Biochemist: Which surface of the target does the binder cover?

Structural biologist: A mostly helical face, where nonpolar side chains lie beside acidic ones, along with a neighbouring proline-rich loop. The target is a DUF2249 domain-containing protein from a Gammaproteobacteria bacterium, and the binder is a nanobody. Every structure and binding outcome here is a computed prediction, with no laboratory measurement behind it.

Biochemist: The target sequence is: MSEVIIDVSDLEPPEPLEHILDNLADLPAQHWLRVHHRRDPVPLYRMLQQMGYRWNTDRVDANRFEILIWPADDPDPRTRKPGADAHP

The starting nanobody is: QVQLVESGGGLVQAGGSLRLSCAASGLPSNILYIGWFRQAPGKEREFVAAIFPNGFPDYADSVKGRFTISRDNSKNTQYLQMNSLKPEDTAVYYCAARPRLRSLSEEPKYYWGQGTQVTVSS

The two are predicted to dock like this:
């Protein structure tokens, strides 16, 4: 499982949403998307739910947000630990 | 054939309101958003508002709180309600449709309307 990272922090509307949605449409199998953003993109979240994605948003700083986005059918990338998926 | 037809432009006094309409026909199923751009004389065309799939809006900071974009699915028509208009809002307003990219290396091909003039006088 691998991460795709995009930074839209310096972009103005509508470019942050454009970049996020374009990258999700081209997201390879077994990958998830991490977005660096200067704002909490609240309008995005209902779109993600309806498109079959889950997400987690962390506020790293006053003007720094990280949004992790993955297909709802995939495991949550945050809960993966060495040996978590296969214990003998 | 894709067509986007704007209407509702005109002359209005500052503080007034206008409602623009964009009637769409022939759009492919892969449209990312339909929205509005504007171009004042001597300036670059700039984003105003967009309505994304499932009706979610996005706005330029300069119009947030004053403009509202909406969609009437039964008429295949999008609207831009412009309130509290200022002389700085004077521009040709274009309806545009932005398709989803087939790959990230591809440049988007927008579909554009012909534009409608909005003039805000003091």
């Amino acid at each position: 499982m691998s991460e795709v990272i995009i930074d839209v922090s310096d972009l103005e509307p509508p470019e942050p949403l454009e970049h996020i949605l374009d990258n999700l449409a081209d997201l390879p199998a077994q990958h998830w998307l991490r977005v660096h953003h200067r704002r909490d993109p609240v309008p995005l979240y209902r779109m993600l739910q309806q498109m079959g994605y889950r997400w987690n948003t962390d506020r790293v700083d006053a003007n720094r947000f990280e949004i992790l986005i993955w297909p709802a059918d995939d495991p949550d990338p945050r809960t993966r630990k060495p040996g978590a998926d296969a214990h003998p | 054939q894709v067509q986007l037809v704007e209407s509702g432009g005109g002359l209005v006094q500052a503080g007034g309101s206008l409602r623009l309409s964009c009637a769409a026909s022939g759009l492919p199923s892969n449209i990312l958003y339909i929205g509005w751009f504007r171009q004042a004389p001597g300036k670059e065309r700039e984003f105003v508002a967009a309505i994304f799939p499932n009706g979610f809006p996005d706005y330029a900071d300069s119009v947030k709180g004053r403009f509202t974009i909406s969609r009437d699915n039964s008429k295949n028509t999008q609207y831009l309600q412009m309130n509290s208009l200022k002389p700085e809002d004077t521009a040709v307003y274009y309806c545009a449709a932005r398709p989803r990219l087939r790959s990230l290396s591809e440049e988007p091909k927008y579909y554009w309307g012909q534009g409608t003039q909005v003039t805000v006088s003091s």

Numbering runs straight along each chain, without an antibody scheme. Each step alters the reference, meaning the best design so far. What happens with Leu104Phe, in the binder's CDR3?

Structural biologist: It is predicted to weaken binding. Leu104 lies against the target's Asp22, Asn23 and Asp26, whereas phenylalanine finds no lasting partner. Nearby binder residues pick up contacts with the target's Ala25 and Asp26, but Leu101 loses the target's Asp22. The ring seems to fit poorly and rearrange the loop.

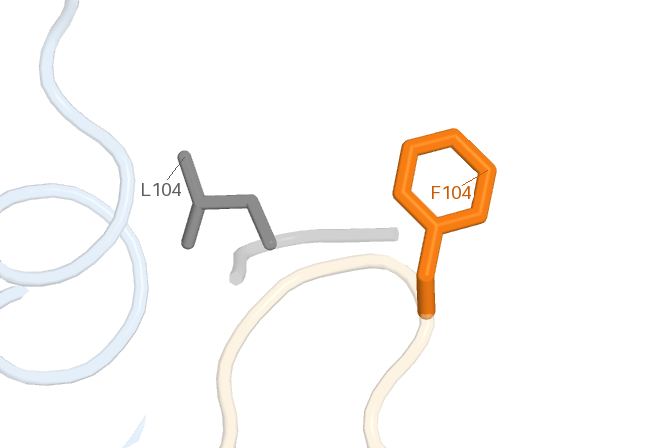
Leu104Phe, with the old binder laid onto the new pose; close-ups show the old side chain in gray, the new in orange and target residues in blue, though none is near enough here. Here and below, any dashes link polar atoms that lie close in one sampled model; some don't hold up in repeat predictions, and the text doesn't count them.

Biochemist: And Tyr110Gly, further along CDR3?

Structural biologist: Predicted binding is greatly reduced. Tyr110 hydrogen-bonds to the target's Glu18, and with glycine the binder cannot be placed reliably. Losing that bond may contribute, as may losing a ring that could support the loop.

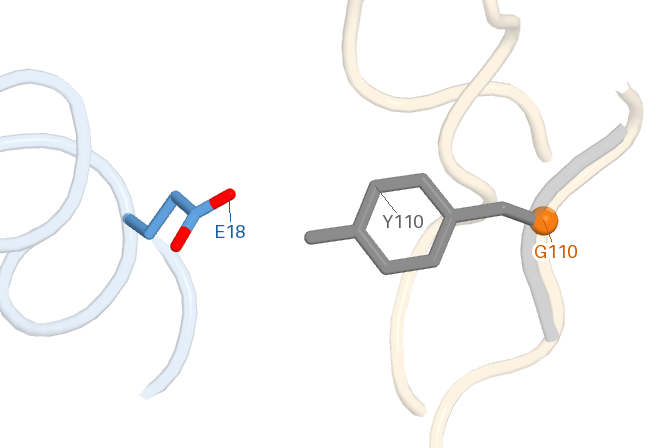
Tyr110Gly and the target's Glu18, with the variant laid onto the earlier design's pose.

Biochemist: What does Asn54Asp do in CDR2?

Structural biologist: It leaves predicted binding essentially unchanged, so we keep the reference. Asn54 rests against the target's Gln50 and hydrogen-bonds to it, while aspartate only grazes it. That bond apparently counts for little.

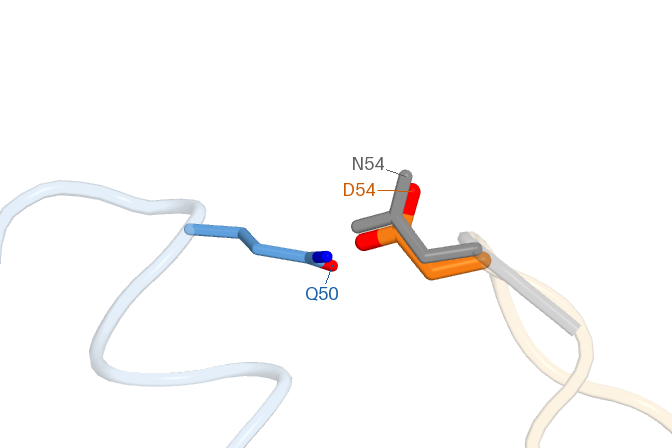
Asn54Asp beside the target's Gln50.

Biochemist: How about Arg98Lys, in CDR3?

Structural biologist: That is predicted to weaken binding severely. Arg98 lies along the target's Glu18 and forms salt bridges with both Glu18 and Asp22. The lysine variant has no dependable bound arrangement. Charge alone seems insufficient: arginine's broad guanidinium group can span neighbouring carboxylates in a way that lysine's amine cannot easily match.

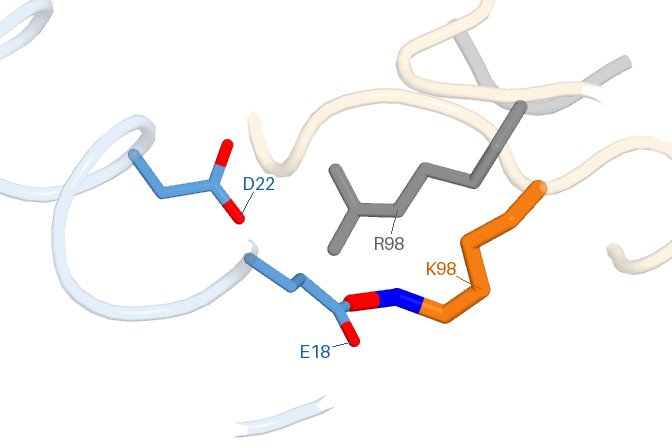
Arg98Lys with the target's Glu18 and Asp22.

Biochemist: What about Asp58Lys, in CDR2?

Structural biologist: Predicted binding drops sharply. Asp58 sits against the target's Leu17, and with lysine there the position of the whole binder becomes uncertain. A long, charged side chain may be hard to house by this nonpolar patch, though there is no reliable structure to confirm that.

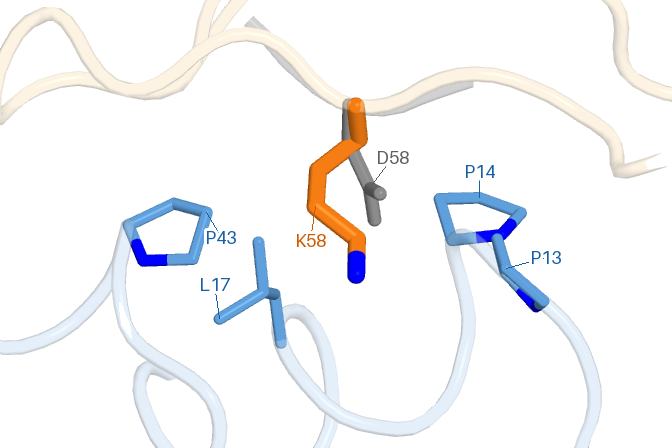
Asp58Lys near the target's Pro13, Pro14, Leu17 and Pro43, with the variant laid onto the earlier design's pose.

Biochemist: How does Tyr33Leu fare, in CDR1?

Structural biologist: It is predicted to strengthen binding, and it becomes the reference. Tyr33 touches the target's Pro14 and Glu18 and hydrogen-bonds to the latter. Leucine gives up the bond but still meets both residues, and the binder's Phe52 now reaches Glu18. Nonpolar contact with the proline ring and the glutamate's carbon chain appears to be enough here.

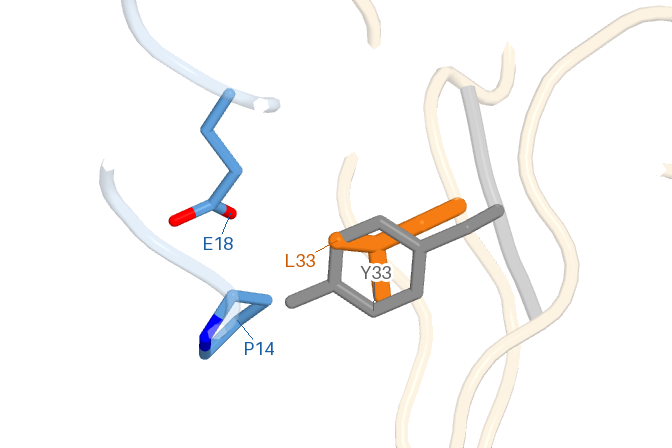
Tyr33Leu with the target's Pro14 and Glu18.

Biochemist: And Leu32Val, next door?

Structural biologist: Predicted binding is much reduced. Leu32 nestles against the target's Glu18 and Leu21, but the shorter valine only brushes Asp22. The binder's Phe52 also loses the target's Pro14, and Leu104 loses Asp26, which forms a salt bridge with the binder's Arg100 instead. Leucine's reach probably helps seat the interface.

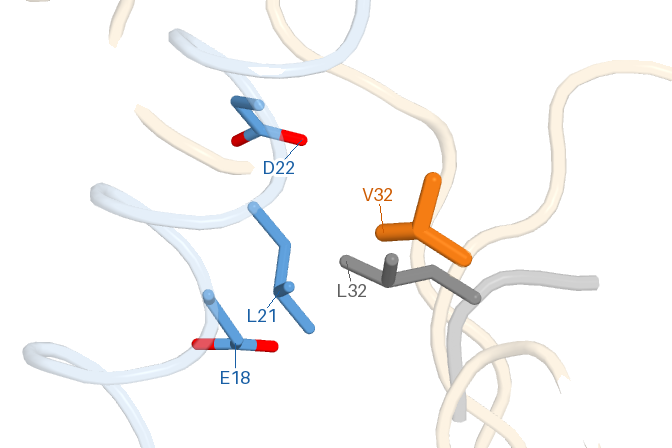
Leu32Val with the target's Glu18, Leu21 and Asp22.

Biochemist: What comes of Phe52Tyr, in CDR2?

Structural biologist: The change is predicted to weaken binding. Phe52 is surrounded by the target's Pro14, Leu17, Glu18, Leu21 and Met47. Tyrosine keeps Leu17 and Met47 but otherwise shifts to Pro43, and the binder's Phe56 loses the target's Met47 and Gln50. A hydroxyl is probably awkward in such a greasy site, and new contacts elsewhere do not compensate.

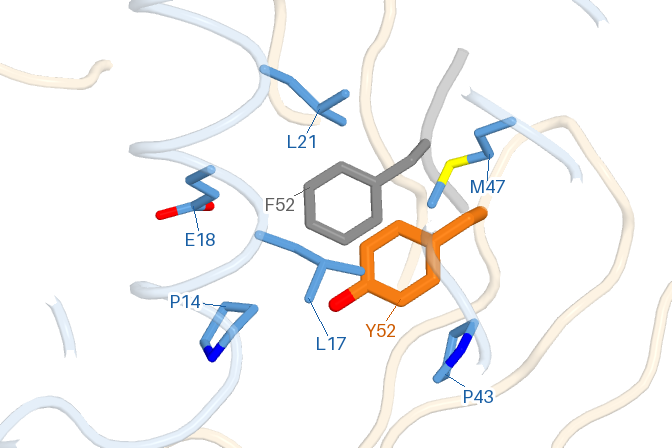
Phe52Tyr among the target's Pro14, Leu17, Glu18, Leu21, Pro43 and Met47.

Biochemist: Back at binder position 54, what about Asn54Gly?

Structural biologist: Predicted binding is improved, and glycine joins Leu33 in the reference. Asn54 by now only skims the target's Gln50 and Met51, and glycine just skims Gln50. The binder's Phe52 even loses the target's Pro14 and Glu18, so the contacts don't explain the gain. Glycine may allow a turn that asparagine and aspartate make less easily.

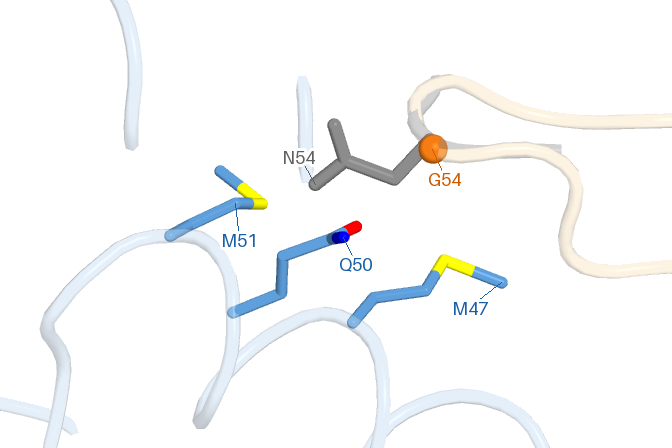
Asn54Gly near the target's Met47, Gln50 and Met51.

Biochemist: And Pro57Val, in the same loop?

Structural biologist: This one is predicted to weaken binding. Pro57 has only glancing contact with the target's Pro43 and Arg46, and valine has nothing persistent. With so little contact lost, proline's value may lie in holding the backbone in shape.

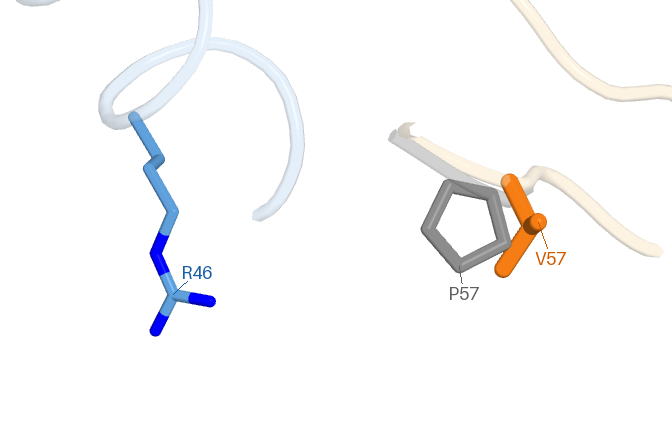
Pro57Val beside the target's Arg46.

Biochemist: What does Leu104Thr give?

Structural biologist: Reduced predicted binding. Threonine keeps leucine's contacts with the target's Asp22, Asn23 and Asp26, and adds side-chain and backbone hydrogen bonds to Asp26, so the contacts alone don't account for it. Exposed hydrogen bonds compete with water and may gain little. Taken with phenylalanine, this suggests that leucine's size and shape suit the spot.

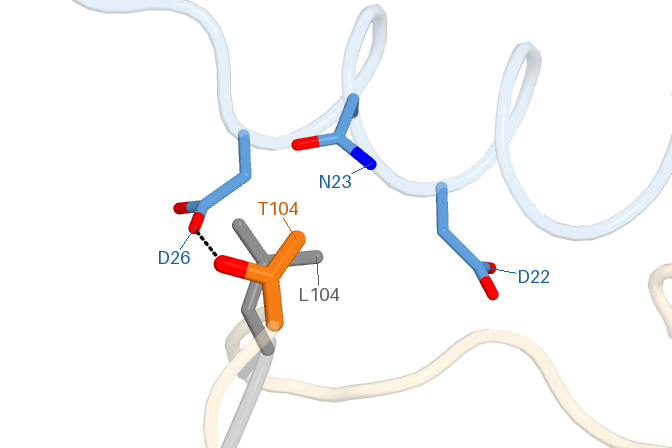
Leu104Thr with the target's Asp22, Asn23 and Asp26.

Biochemist: Suppose we restore the original tyrosine with Leu33Tyr?

Structural biologist: Predicted binding stays about level, and Leu33 remains. Tyrosine touches the target's Glu18 and hydrogen-bonds to it again, but leaves Pro14, which the binder's Phe52 picks up. The binder's Asp61 also comes near the like-charged target Glu12. Leucine's earlier advantage does not show alongside Gly54, so it may depend on context.

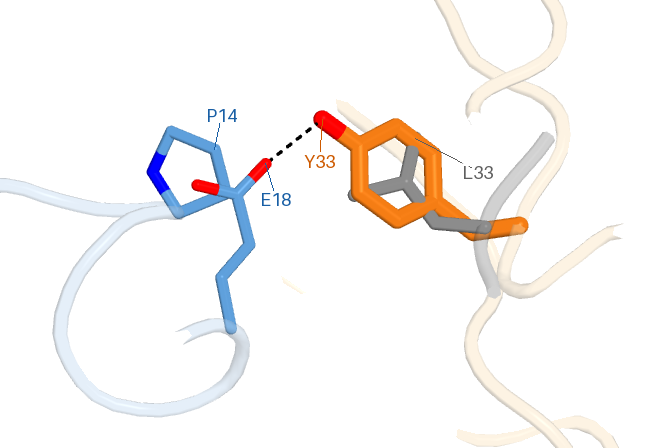
Leu33Tyr with the target's Pro14 and Glu18.

Biochemist: And Leu33Gln?

Structural biologist: Glutamine is predicted to weaken binding. It hydrogen-bonds to the target's Glu18 but lacks leucine's close fit against Pro14 and Glu18, although the binder's Phe52 regains Glu18. Leucine and tyrosine both lay nonpolar surface on the target, which seems to matter more here than a hydrogen bond.

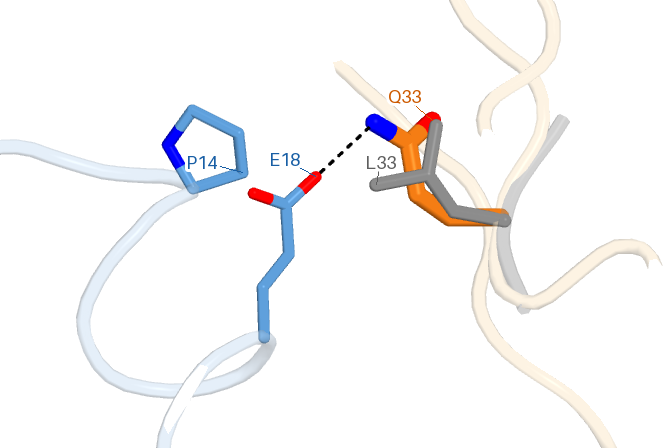
Leu33Gln with the target's Pro14 and Glu18.

Biochemist: How does Tyr110Asn compare with the reference?

Structural biologist: Predicted binding is reduced. Asparagine can donate hydrogen bonds, but it loses tyrosine's bond to the target's Glu18 and settles on no other partner. Like glycine, it presumably lacks the necessary length and bulk.

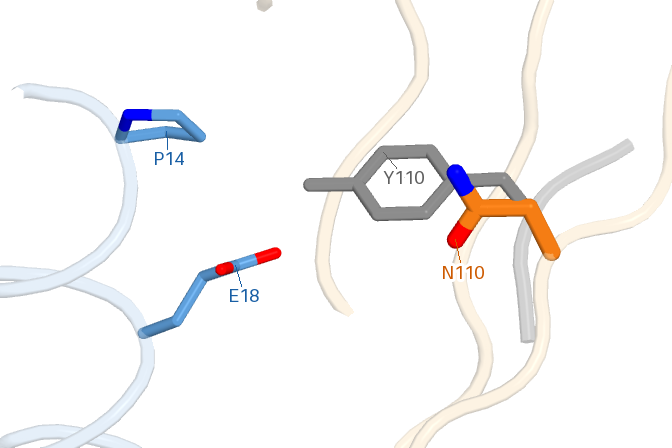
Tyr110Asn near the target's Pro14 and Glu18.

Biochemist: What happens with Asp58Gly?

Structural biologist: There is no appreciable change in predicted binding, and Asp58 stays. Its contact with the target's Leu17 disappears, as does that between the binder's Phe52 and the target's Leu21. Aspartate thus looks dispensable, which suggests that lysine's penalty comes from the bulk or positive charge it brings.

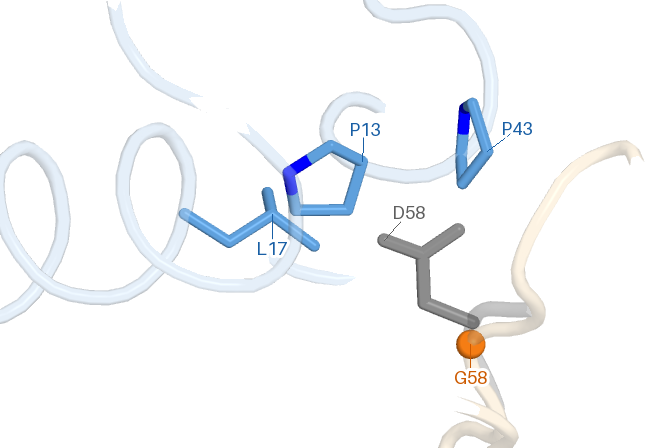
Asp58Gly near the target's Pro13, Leu17 and Pro43.

Biochemist: And Leu101Trp, in CDR3?

Structural biologist: It is predicted to weaken binding markedly. Leu101 leans on the target's Asp22, while tryptophan holds no stable contact. The binder's Phe52 gains the target's Pro14, but its Asp61 approaches the target's negative Glu12. The indole may be too large to sit where leucine does.

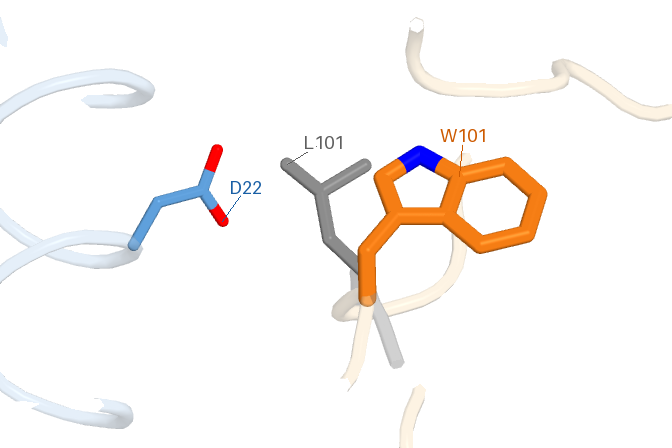
Leu101Trp beside the target's Asp22.

Biochemist: What about Pro53Leu, in CDR2?

Structural biologist: Predicted binding is improved, and the change enters the reference. Pro53 hardly reaches the target's Leu21, Met47 and Gln50, whereas leucine sits firmly against Leu21 and Met47. The binder's Phe52 gives up Leu21, and its Asp58 gains the target's Pro43. The longer side chain probably covers this hydrophobic patch more completely.

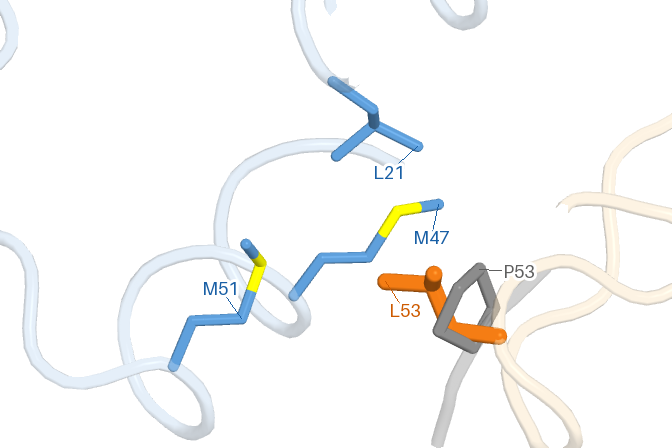
Pro53Leu with the target's Leu21, Met47 and Met51.

Biochemist: How does Leu32Phe turn out?

Structural biologist: Predicted binding falls steeply. Phenylalanine meets the target's Glu18 and Leu21 just as leucine does, but the binder's Arg98 no longer lies closely along Glu18. The ring may crowd that arginine. Since the smaller valine is also costly, the site seems to have a narrow tolerance for size.

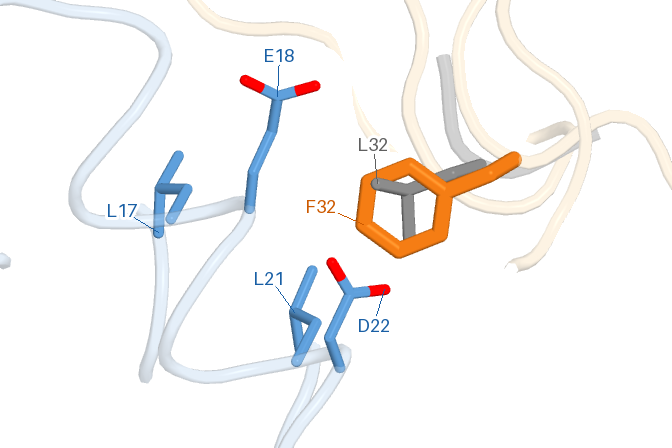
Leu32Phe among the target's Leu17, Glu18, Leu21 and Asp22.

Biochemist: And Arg102Pro, in CDR3?

Structural biologist: Predicted binding is effectively unchanged, so Arg102 is retained. Neither residue keeps hold of the target, and the loop appears to tolerate proline here.

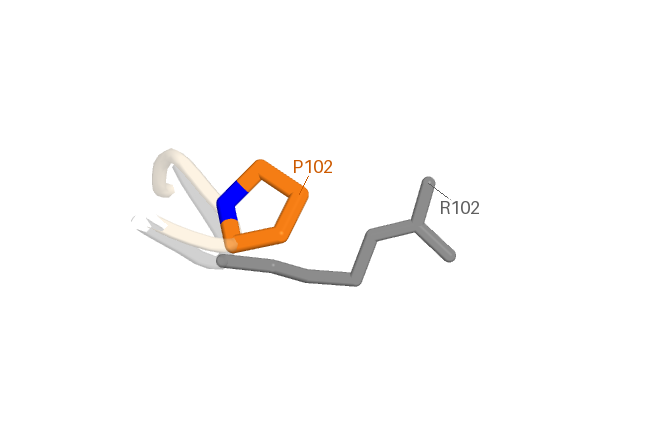
Arg102Pro, with no target residue close enough to be drawn.

Biochemist: Which design comes out best overall?

Structural biologist: The one carrying Tyr33Leu, Pro53Leu and Asn54Gly. Its predicted binding is far stronger than that of the starting nanobody, and its interface is modelled with confidence.

Its sequence is: QVQLVESGGGLVQAGGSLRLSCAASGLPSNILLIGWFRQAPGKEREFVAAIFLGGFPDYADSVKGRFTISRDNSKNTQYLQMNSLKPEDTAVYYCAARPRLRSLSEEPKYYWGQGTQVTVSS

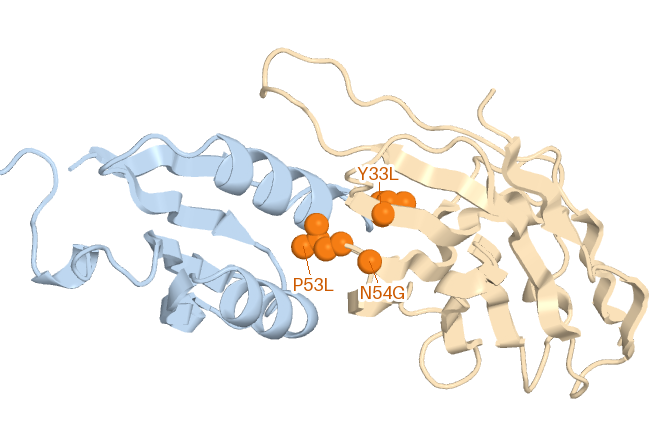
The whole final complex, with the target in pale blue, the binder in pale orange and the side chains that differ from the start as orange spheres.

Biochemist: So what does this target want from a binder?

Structural biologist: The predictions favor a close nonpolar fit combined with well-placed polar partners. The target's Glu18 and Asp22 call for the binder's arginine at 98, and Glu18 also for tyrosine at 110. The hydrophobic patch of Leu17, Leu21 and Met47 is best covered by the binder's phenylalanine at 52 and leucines at 32 and 53. Leucine at binder positions 101 and 104 suits the helix around the target's Asp22, and position 33 takes leucine or, depending on context, tyrosine. Glycine at 54 and proline at 57 are favored, perhaps for loop shape.

The modelled interface also includes the binder's Phe37 and Phe47 on the target's proline-rich loop, Phe56 against the target's Arg46, Met47 and Gln50, and Asp61 paired with the target's Arg39, though no step tests these positions.

On the binder, the predictions argue against large rings at 32, 101 and 104, shorter side chains at 32 and 110, lysine at 58 or 98, and a hydroxyl on the ring at 52. They also disfavor giving up leucine's nonpolar bulk at 33 or 104 for the hydrogen bonds of a glutamine or threonine.